# Mutating a nanobody against the ribonuclease P protein of Hydrotalea

The starting design is a 120-residue nanobody (VHH) that lies across a helix and the neighboring strands of the ribonuclease P protein component from Hydrotalea. All structures and binding effects described here are inferred by computation, and none has been measured.

Target: MSGLFSYSKHEKLKSRKQIEVLFVKGMQLYSYPFKILYQIAPRTGDDAVLKAGVTVSSRHFKKAVQRNRIKRLMREAYRLNKVKLQQLLTEKPHQLYLFIIYVGKEMPNQQKLHSASHKLLVQLYQILHEMDTKNT

Starting nanobody: QVKLQQSGGGLVQPGGSLRLSCAASESLTINEAMGWYRQAPGNQRELVATIDYDDYILYADSVKGRFTISRDNAKNTVYLQMNNLEPGDTAVYYCNLIRKSPTGPPEHYWGQGTQVTVSS

In silico complex, binder last:
């Protein structure tokens, strides 16, 4: 049970090259207050099935302390809401790279951020689930 | 169809500076980003810098700290300030607009290109 909610170093998207690929070739989903860049790739065995990074747009938050506080809240919300998506990916020949950008105008409260993260990850679950139903 | 008009470029000594401009025919939307790619002879086109609708900026490692991307929304224009130029920065620089979607590959739109030459 405790391992299901972990968000370890192995699961974090920190490679600048992988982030660059998401900006250049990735798909984008908008689910306010999040902008989401993602890419579905063949499973390799070297990476976690789900790698995610978070960031905050500088458009509304100029101070690093504000952005870092939002990032911490985003990581907590992601960690608690990723489980169904992560479990689905273990059953597929795919890996998911995900970059979540907070584009809200106000400092988020924890409850609303958890709700928004849940909605986002359900949408991604549905996209991945429906993708494979067209292969047969 | 969005059109991208570039200006700037030219010949400069190592350590010099140049500023590139790119004007778009339309305002940037939430699904779009603008920036620059460059292509040196014999190489593939590579990312230099991007700025999206929400002002999130990405720089290539080779230019980080030397180049600054910015935009002027009133003029639908992005700028690339290139400082401390090196011979390895010699390339054709292409303005780019990328339009993304939730379910398919993104579309790229390109400016005409401008030569930047850093001669030693």
């Amino acid at each position: 049970m405790s391992g299901l909610f972990s968000y370890s170093k192995h699961e974090k998207l920190k490679s600048r090259k992988q982030i660059e690929v998401l900006f250049v070739k990735g798909m984008q989903l908008y689910s306010y207050p999040f902008k989401i860049l993602y890419q579905i790739a063949p499973r390799t065995g070297d990476d976690a099935v789900l790698k995610a990074g978070v960031t905050v747009s500088s458009r509304h938050f100029k101070k690093a302390v504000q952005r870092n506080r939002i990032k911490r809240l985003m990581r907590e919300a992601y960690r608690l809401n990723k489980v169904k998506l992560q479990q689905l990916l273990t059953e597929k020949p795919h890996q998911l790279y995900l970059f979540i950008i907070y584009v809200g105008k106000e400092m988020p409260n924890q409850q609303k951020l958890h709700s928004a993260s849940h909605k986002l990850l359900v949408q991604l679950y549905q996209i991945l689930h429906e993708m494979d139903t067209k292969n047969t | 169809q969005v059109k991208l008009q570039q200006s700037g470029g030219g010949l400069v000594q190592p350590g010099g500076s140049l500023r590139l401009s790119c004007a778009a025919s339309e305002s940037l939307t939430i699904n779009e980003a603008m920036g620059w790619y460059r292509q040196a002879p014999g190489n593939q086109r590579e990312l230099v810098a991007t700025i999206d609708y929400d002002d999130y900026i990405l720089y290539a490692d080779s230019v980080k700290g030397r180049f600054t991307i910015s935009r002027d929304n009133a003029k639908n224009t992005v700028y690339l300030q290139m400082n401390n130029l090196e011979p390895g920065d010699t390339a054709v620089y292409y303005c780019n607009l990328i339009r993304k979607s939730p379910t398919g590959p993104p579309e790229h739109y390109w400016g005409q290109g401008t030569q930047v030459t850093v001669s030693s």

Numbering runs sequentially along each chain and follows no antibody scheme. In CDR2, binder Asp52 and Asp54 form salt bridges with target Lys35, while binder Tyr56 and Leu58 rest against target Phe23. CDR3 follows the strand carrying target Gln28 and also reaches target Val24 and Lys25. CDR1 meets target Gln28 and Tyr30, and framework Asp61 pairs with target Arg16.

Each mutant is made from, and compared with, the best design so far, called the incumbent.

## 1. p.Asp52Gln

The CDR2 mutation p.Asp52Gln is strongly disfavored by the calculation. A longer, neutral amide replaces the carboxylate that paired with target Lys35, and the model no longer places the nanobody reliably. The likely cost is the loss of a well-positioned negative charge. The starting design remains the incumbent.

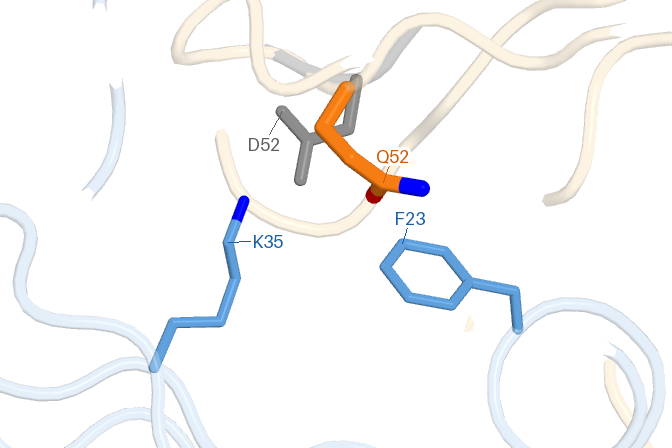
The p.Asp52Gln mutant is overlaid on the incumbent's pose, with the old side chain gray, the new one orange, and target Phe23 and Lys35 blue. In every panel, a dashed line is a polar contact in that particular model; the discussion ignores those that don't recur across predictions.

## 2. p.Leu58Lys

With p.Leu58Lys, also in CDR2, predicted affinity falls sharply. The leucine lies against target Glu20 and Phe23, whereas the mutant has no dependable binding geometry. Lysine could in principle pair with the glutamate, but a charge is probably a poor substitute for hydrocarbon beside the phenyl ring.

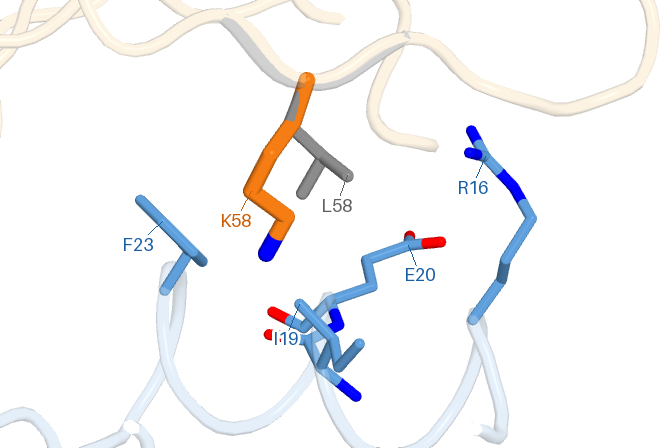
The p.Leu58Lys mutant is laid onto the incumbent's pose near target Arg16, Ile19, Glu20 and Phe23.

## 3. p.Asp55Thr

The p.Asp55Thr mutant ranks far lower. This CDR2 aspartate only grazes target Ser57 and Arg59, yet with threonine the docking becomes uncertain. Direct contacts do not explain so large an effect, though attraction to the arginine or a role in shaping the loop might.

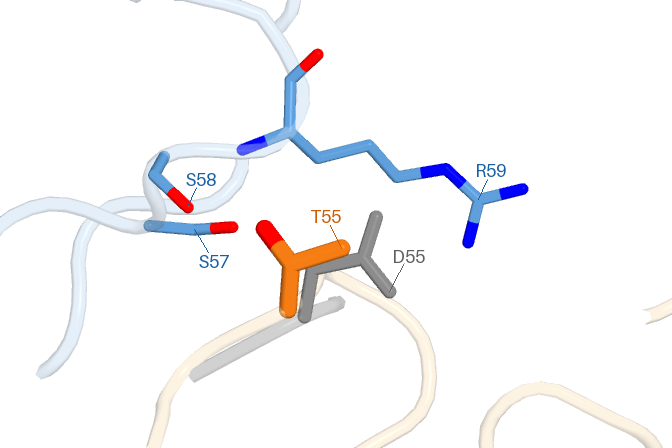
Target Ser57, Ser58 and Arg59 appear with p.Asp55Thr, superposed on the incumbent's pose.

## 4. p.Tyr53Trp

Enlarging a CDR2 aromatic through p.Tyr53Trp is predicted to be very damaging. The tyrosine hydrogen-bonds to target Arg59 through its backbone, which tryptophan could also do, but no convincing complex emerges. The larger ring or missing hydroxyl may unsettle the loop; the contact itself offers no explanation.

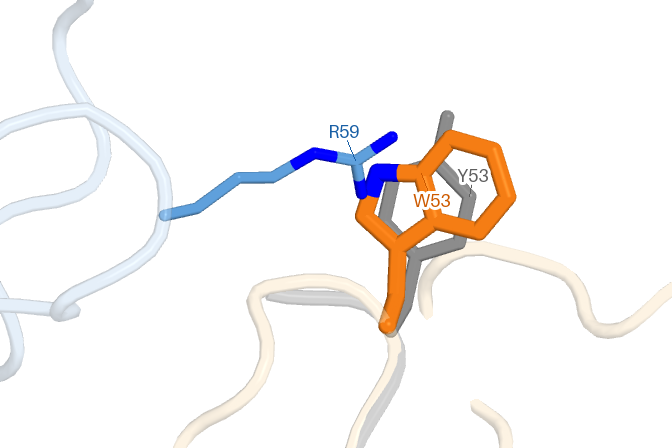
An overlay on the incumbent's pose shows p.Tyr53Trp beside target Arg59.

## 5. p.Pro106Lys

In CDR3, p.Pro106Lys comes out far behind in the prediction. The proline sits against target Lys25, and the mutant's placement is too doubtful to assign new contacts. Like-charge repulsion could contribute, but the mutation also removes a ring that restricts the backbone and may hold CDR3 in shape.

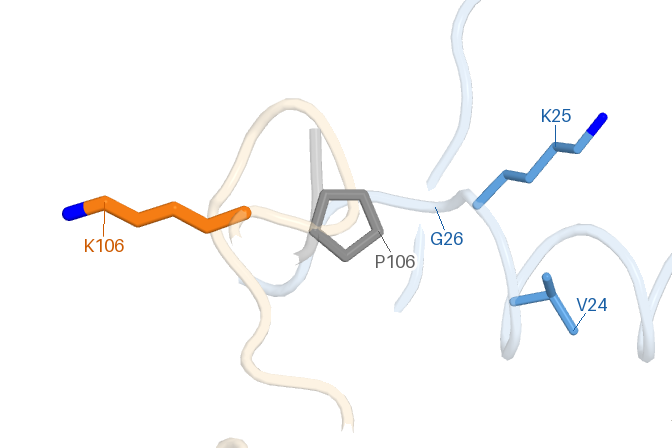
The p.Pro106Lys mutant is mapped onto the incumbent's pose next to target Val24, Lys25 and Gly26.

## 6. p.Asp52Glu

Predicted affinity falls steeply with p.Asp52Glu. Glutamate keeps the charge that bridged to target Lys35, yet the model cannot settle on a binding mode. Charge alone therefore seems insufficient here: an extra methylene may displace the carboxylate or crowd its surroundings.

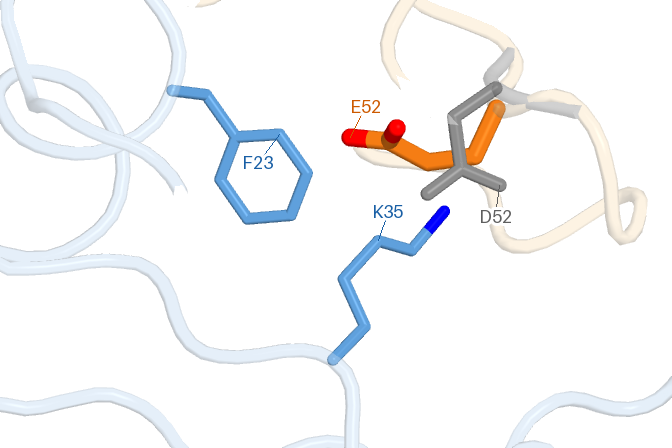
Target Phe23 and Lys35 are drawn with p.Asp52Glu, overlaid on the incumbent's pose.

## 7. p.Ser101Arg

The CDR3 mutation p.Ser101Arg is predicted to be tolerated, with essentially no change in rank. Serine and arginine both make a main-chain hydrogen bond to the backbone of target Gln28. That bond needs no particular side chain, which plausibly explains the tie. The incumbent keeps serine.

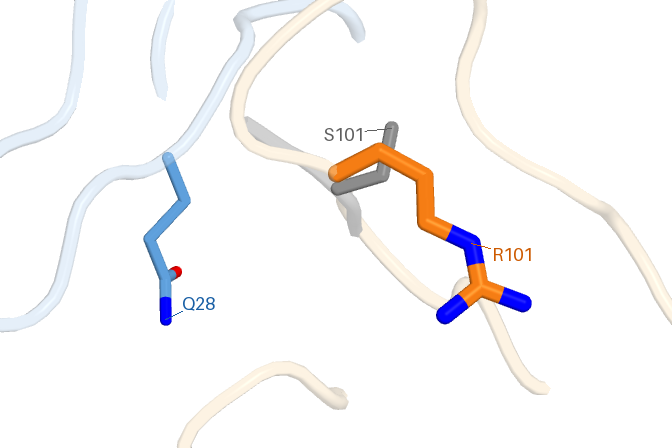
A close-up shows p.Ser101Arg beside target Gln28.

## 8. p.Asp55Pro

The calculation heavily disfavors p.Asp55Pro. Aspartate's glancing contact with target Ser57 and Arg59 gives way to an unreliable complex. Proline removes both the charge and the backbone NH. Since threonine also fares badly, the shared problem is probably the loss of aspartate's charge or its ease in forming turns.

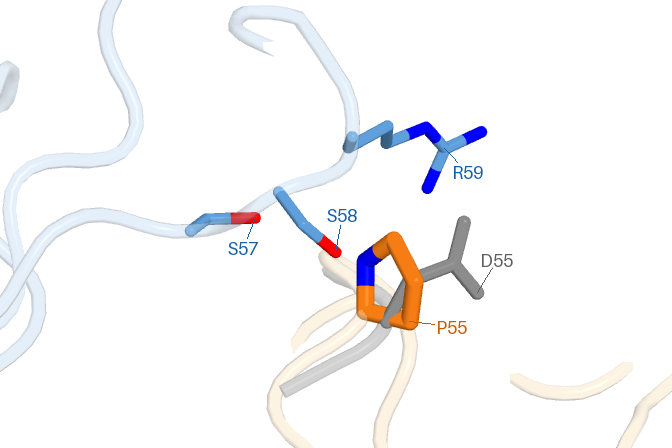
The p.Asp55Pro mutant is placed on the incumbent's pose with target Ser57, Ser58 and Arg59.

## 9. p.Pro106Val

With p.Pro106Val, the nanobody ranks much lower. Valine is nonpolar and close in size to the proline that rests on target Lys25, but it yields no trustworthy arrangement. Repulsion cannot account for this result, so proline's shape and backbone restraint are a better explanation for both mutants at this position.

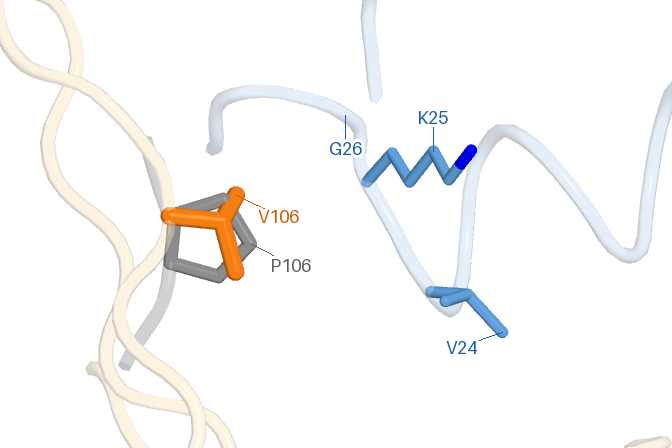
Target Val24, Lys25 and Gly26 are shown around p.Pro106Val.

## 10. p.Pro102Trp

The CDR3 mutant p.Pro102Trp comes out behind in the prediction. It keeps the backbone hydrogen bond to target Tyr38, adds a main-chain bond with target Gln28, and lays its indole against target Leu29 and Ile127. Binder Lys100 also gains a hydrogen bond to the backbone of target Phe23. These additions do not explain the decline; accommodating the bulky ring may cost more than they return.

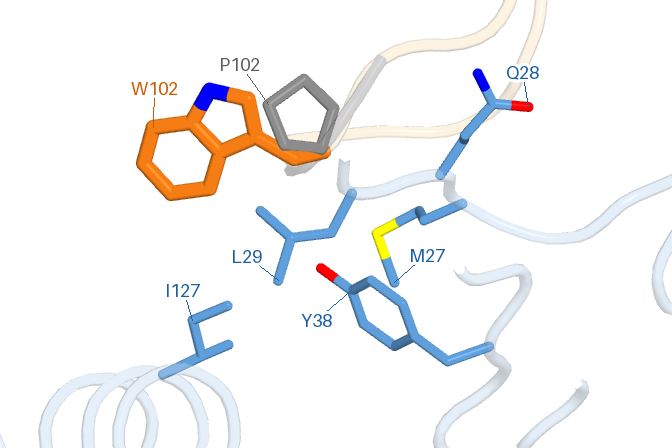
The p.Pro102Trp mutation is shown among target Met27, Gln28, Leu29, Tyr38 and Ile127.

## 11. p.Ile30Gly

The CDR1 mutant p.Ile30Gly comes out ahead in the prediction and becomes the incumbent. Glycine preserves the backbone hydrogen bond to target Gln28 but gives up isoleucine's contact with target Tyr30. A lost contact does not itself explain a gain. Perhaps the branched side chain fits awkwardly, or glycine allows a more comfortable loop conformation.

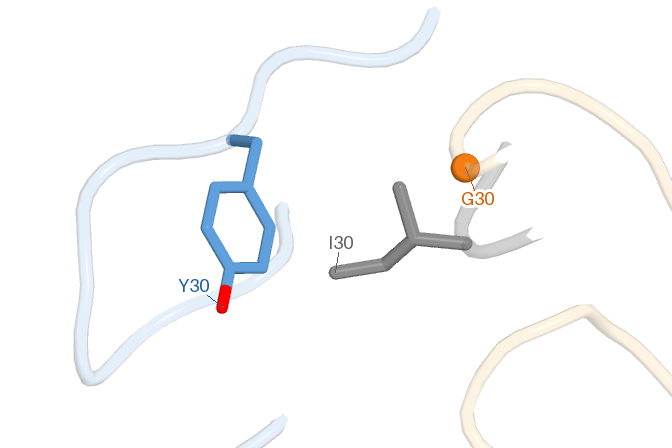
A close-up shows p.Ile30Gly next to target Tyr30.

## 12. p.Asp52Gln

Repeated on the incumbent carrying Gly30, p.Asp52Gln is predicted to be severely damaging. The charge that pairs with target Lys35 is again removed, and the nanobody's position again becomes uncertain. The CDR1 change apparently does nothing to relieve the dependence on this aspartate.

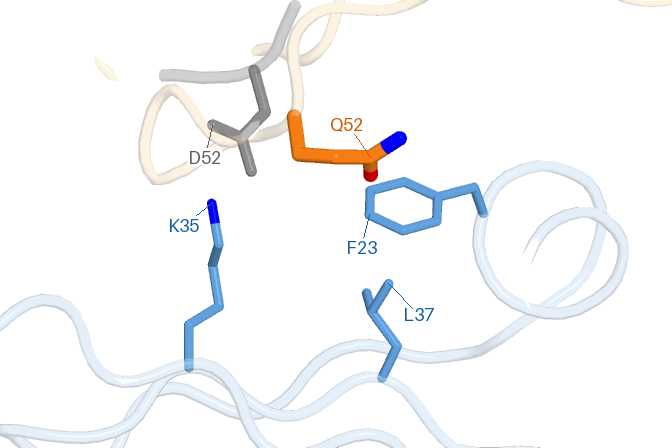
The p.Asp52Gln mutant is superposed on the incumbent's pose with target Phe23, Lys35 and Leu37.

## 13. p.Pro102Ala

The p.Pro102Ala mutant ranks about level and is not carried forward. Alanine retains the backbone bond to target Tyr38 and adds a main-chain bond with target Gln28. Elsewhere, binder Lys100 gains contact with target Phe23, while binder Tyr56 loses contact with target Ile101. Proline thus seems dispensable here, which supports bulk as the trouble with tryptophan.

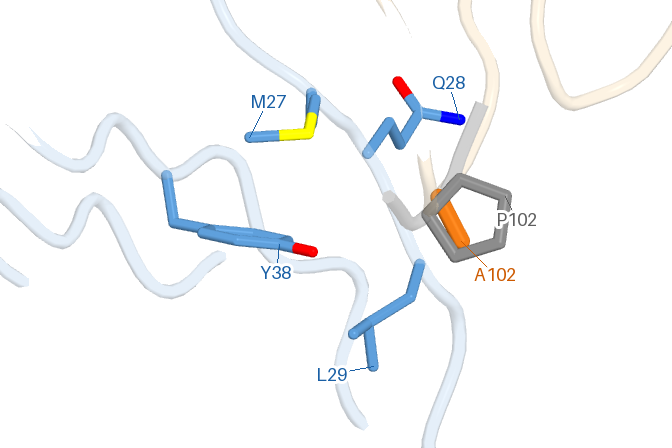
Target Met27, Gln28, Leu29 and Tyr38 are drawn around p.Pro102Ala.

## 14. p.Tyr56Gln

Predicted affinity holds roughly steady with p.Tyr56Gln in CDR2. The incumbent's tyrosine touches target Phe23, Thr55 and Ile101, and glutamine keeps only the Phe23 contact. That contact may be the one that matters, or the others may contribute little net benefit. Tyrosine stays.

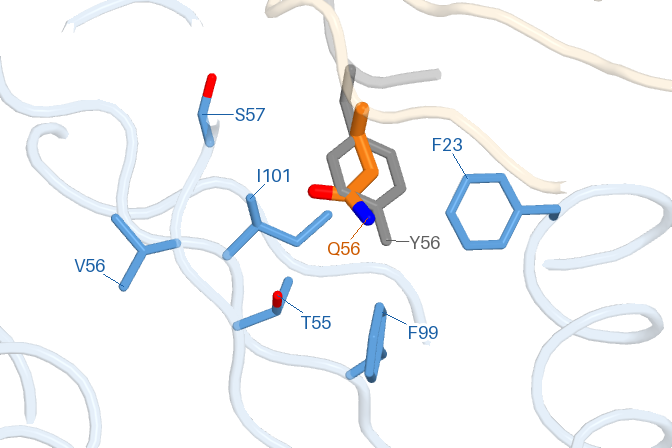
The p.Tyr56Gln mutation is shown with target residues including Phe23, Thr55, Phe99 and Ile101.

## 15. p.Gly104Ser

The calculation favors p.Gly104Ser in CDR3, and it joins p.Ile30Gly in the incumbent. Glycine and serine both merely brush target Met27, so the contacts leave the gain unexplained. Serine has less backbone freedom and might help the loop adopt its bound shape.

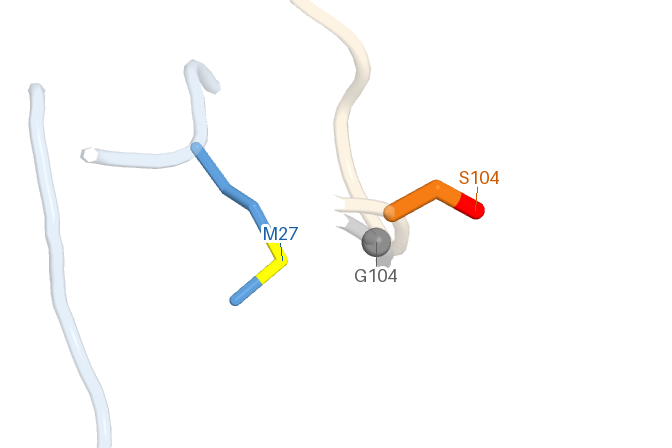
A close-up shows p.Gly104Ser near target Met27.

## 16. p.Asp52Trp

The p.Asp52Trp mutant ranks far lower than the incumbent. A large, neutral indole cannot replace the salt bridge to target Lys35, and the model finds no reliable fit. Together with glutamine and glutamate, this suggests that the site needs both a negative charge and a short side chain.

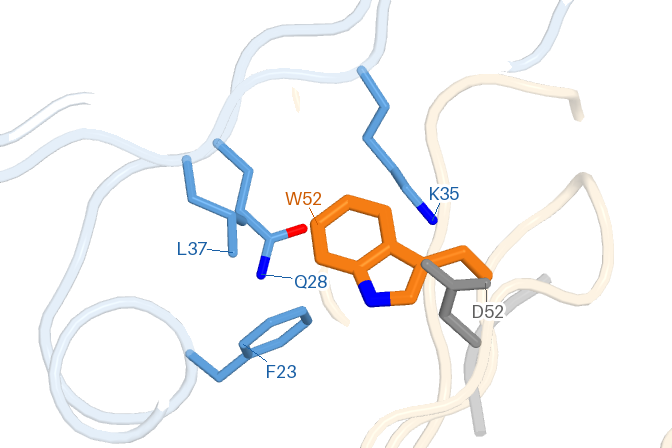
Target Phe23, Gln28, Lys35 and Leu37 are shown with p.Asp52Trp.

## 17. p.Lys100Tyr

With p.Lys100Tyr in CDR3, predicted affinity rises, and the mutation is carried forward. Tyrosine keeps lysine's contacts with target Gln28 and Leu37, while also resting against target Phe23 and hydrogen-bonding to its backbone. An aromatic ring with a polar tip probably suits this partly hydrophobic site better than a flexible, charged chain.

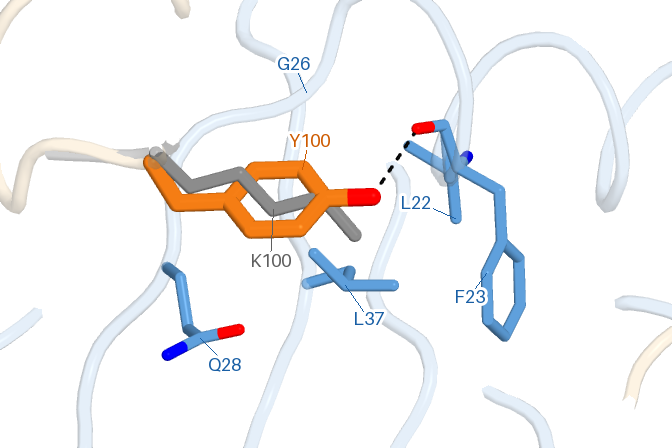
The p.Lys100Tyr mutation is shown among target Leu22, Phe23, Gly26, Gln28 and Leu37.

## 18. p.Tyr100Leu

At the same position, p.Tyr100Leu is disfavored by the calculation, so tyrosine is retained. Leucine still touches target Gln28 and Leu37 but loses both the packing and the hydrogen bond with target Phe23.

CDR2 contacts shift too. Binder Tyr53 and Asp54 gain backbone hydrogen bonds to target Arg59 and Ser57, respectively. Binder Tyr56 picks up target Phe99 but loses its bond to target Thr55 and its contact with Ser57. These shifts complicate the reading, but hydrophobicity alone seems unable to replace tyrosine's reach and hydroxyl.

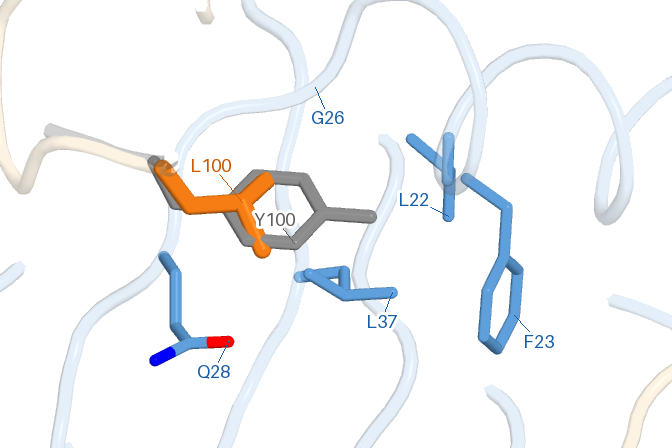
Target Leu22, Phe23, Gly26, Gln28 and Leu37 are drawn around p.Tyr100Leu.

## The resulting design and what the target wants

The best design overall is p.Ile30Gly + p.Gly104Ser + p.Lys100Tyr. It ranks far higher than the start, and its interface is predicted with confidence.

Final nanobody: QVKLQQSGGGLVQPGGSLRLSCAASESLTGNEAMGWYRQAPGNQRELVATIDYDDYILYADSVKGRFTISRDNAKNTVYLQMNNLEPGDTAVYYCNLIRYSPTSPPEHYWGQGTQVTVSS

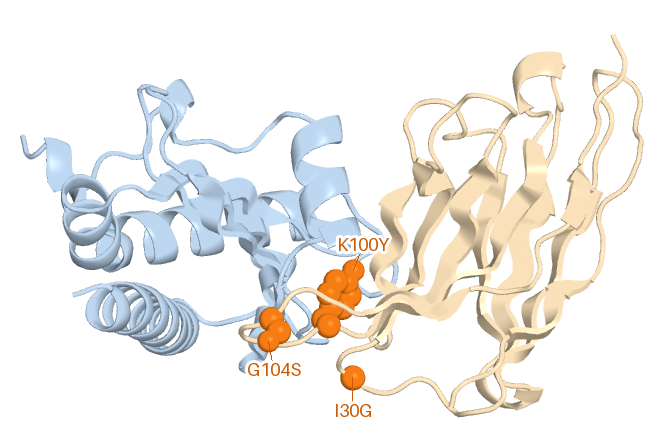
The whole final complex has the target in pale blue and the binder in pale orange, with orange spheres marking the side chains that differ from the start.

The predictions favor a binder that meets the target's basic residues with well-placed acids. In the final model, binder Asp52 and Asp54 pair with target Lys35, binder Asp55 with target Arg59, and binder Asp61 with target Arg16. The case for aspartate is strongest at positions 52 and 55; the other pairings are untested by mutation.

Around target Phe23, the calculation prefers leucine at binder position 58 and tyrosine at 100, while position 56 accepts glutamine as well as tyrosine. It also prefers binder Gly30, Ser104 and Pro106, possibly for their effects on loop shape. Binder positions 101 and 102 bond through the backbone and tolerate arginine and alanine, respectively.

The predictions argue against lengthening or neutralizing binder Asp52, replacing Asp55 or Pro106, putting lysine at 58, and introducing tryptophan at 53 or 102. Across these mutants, they appear to reward precise fit more than added contact.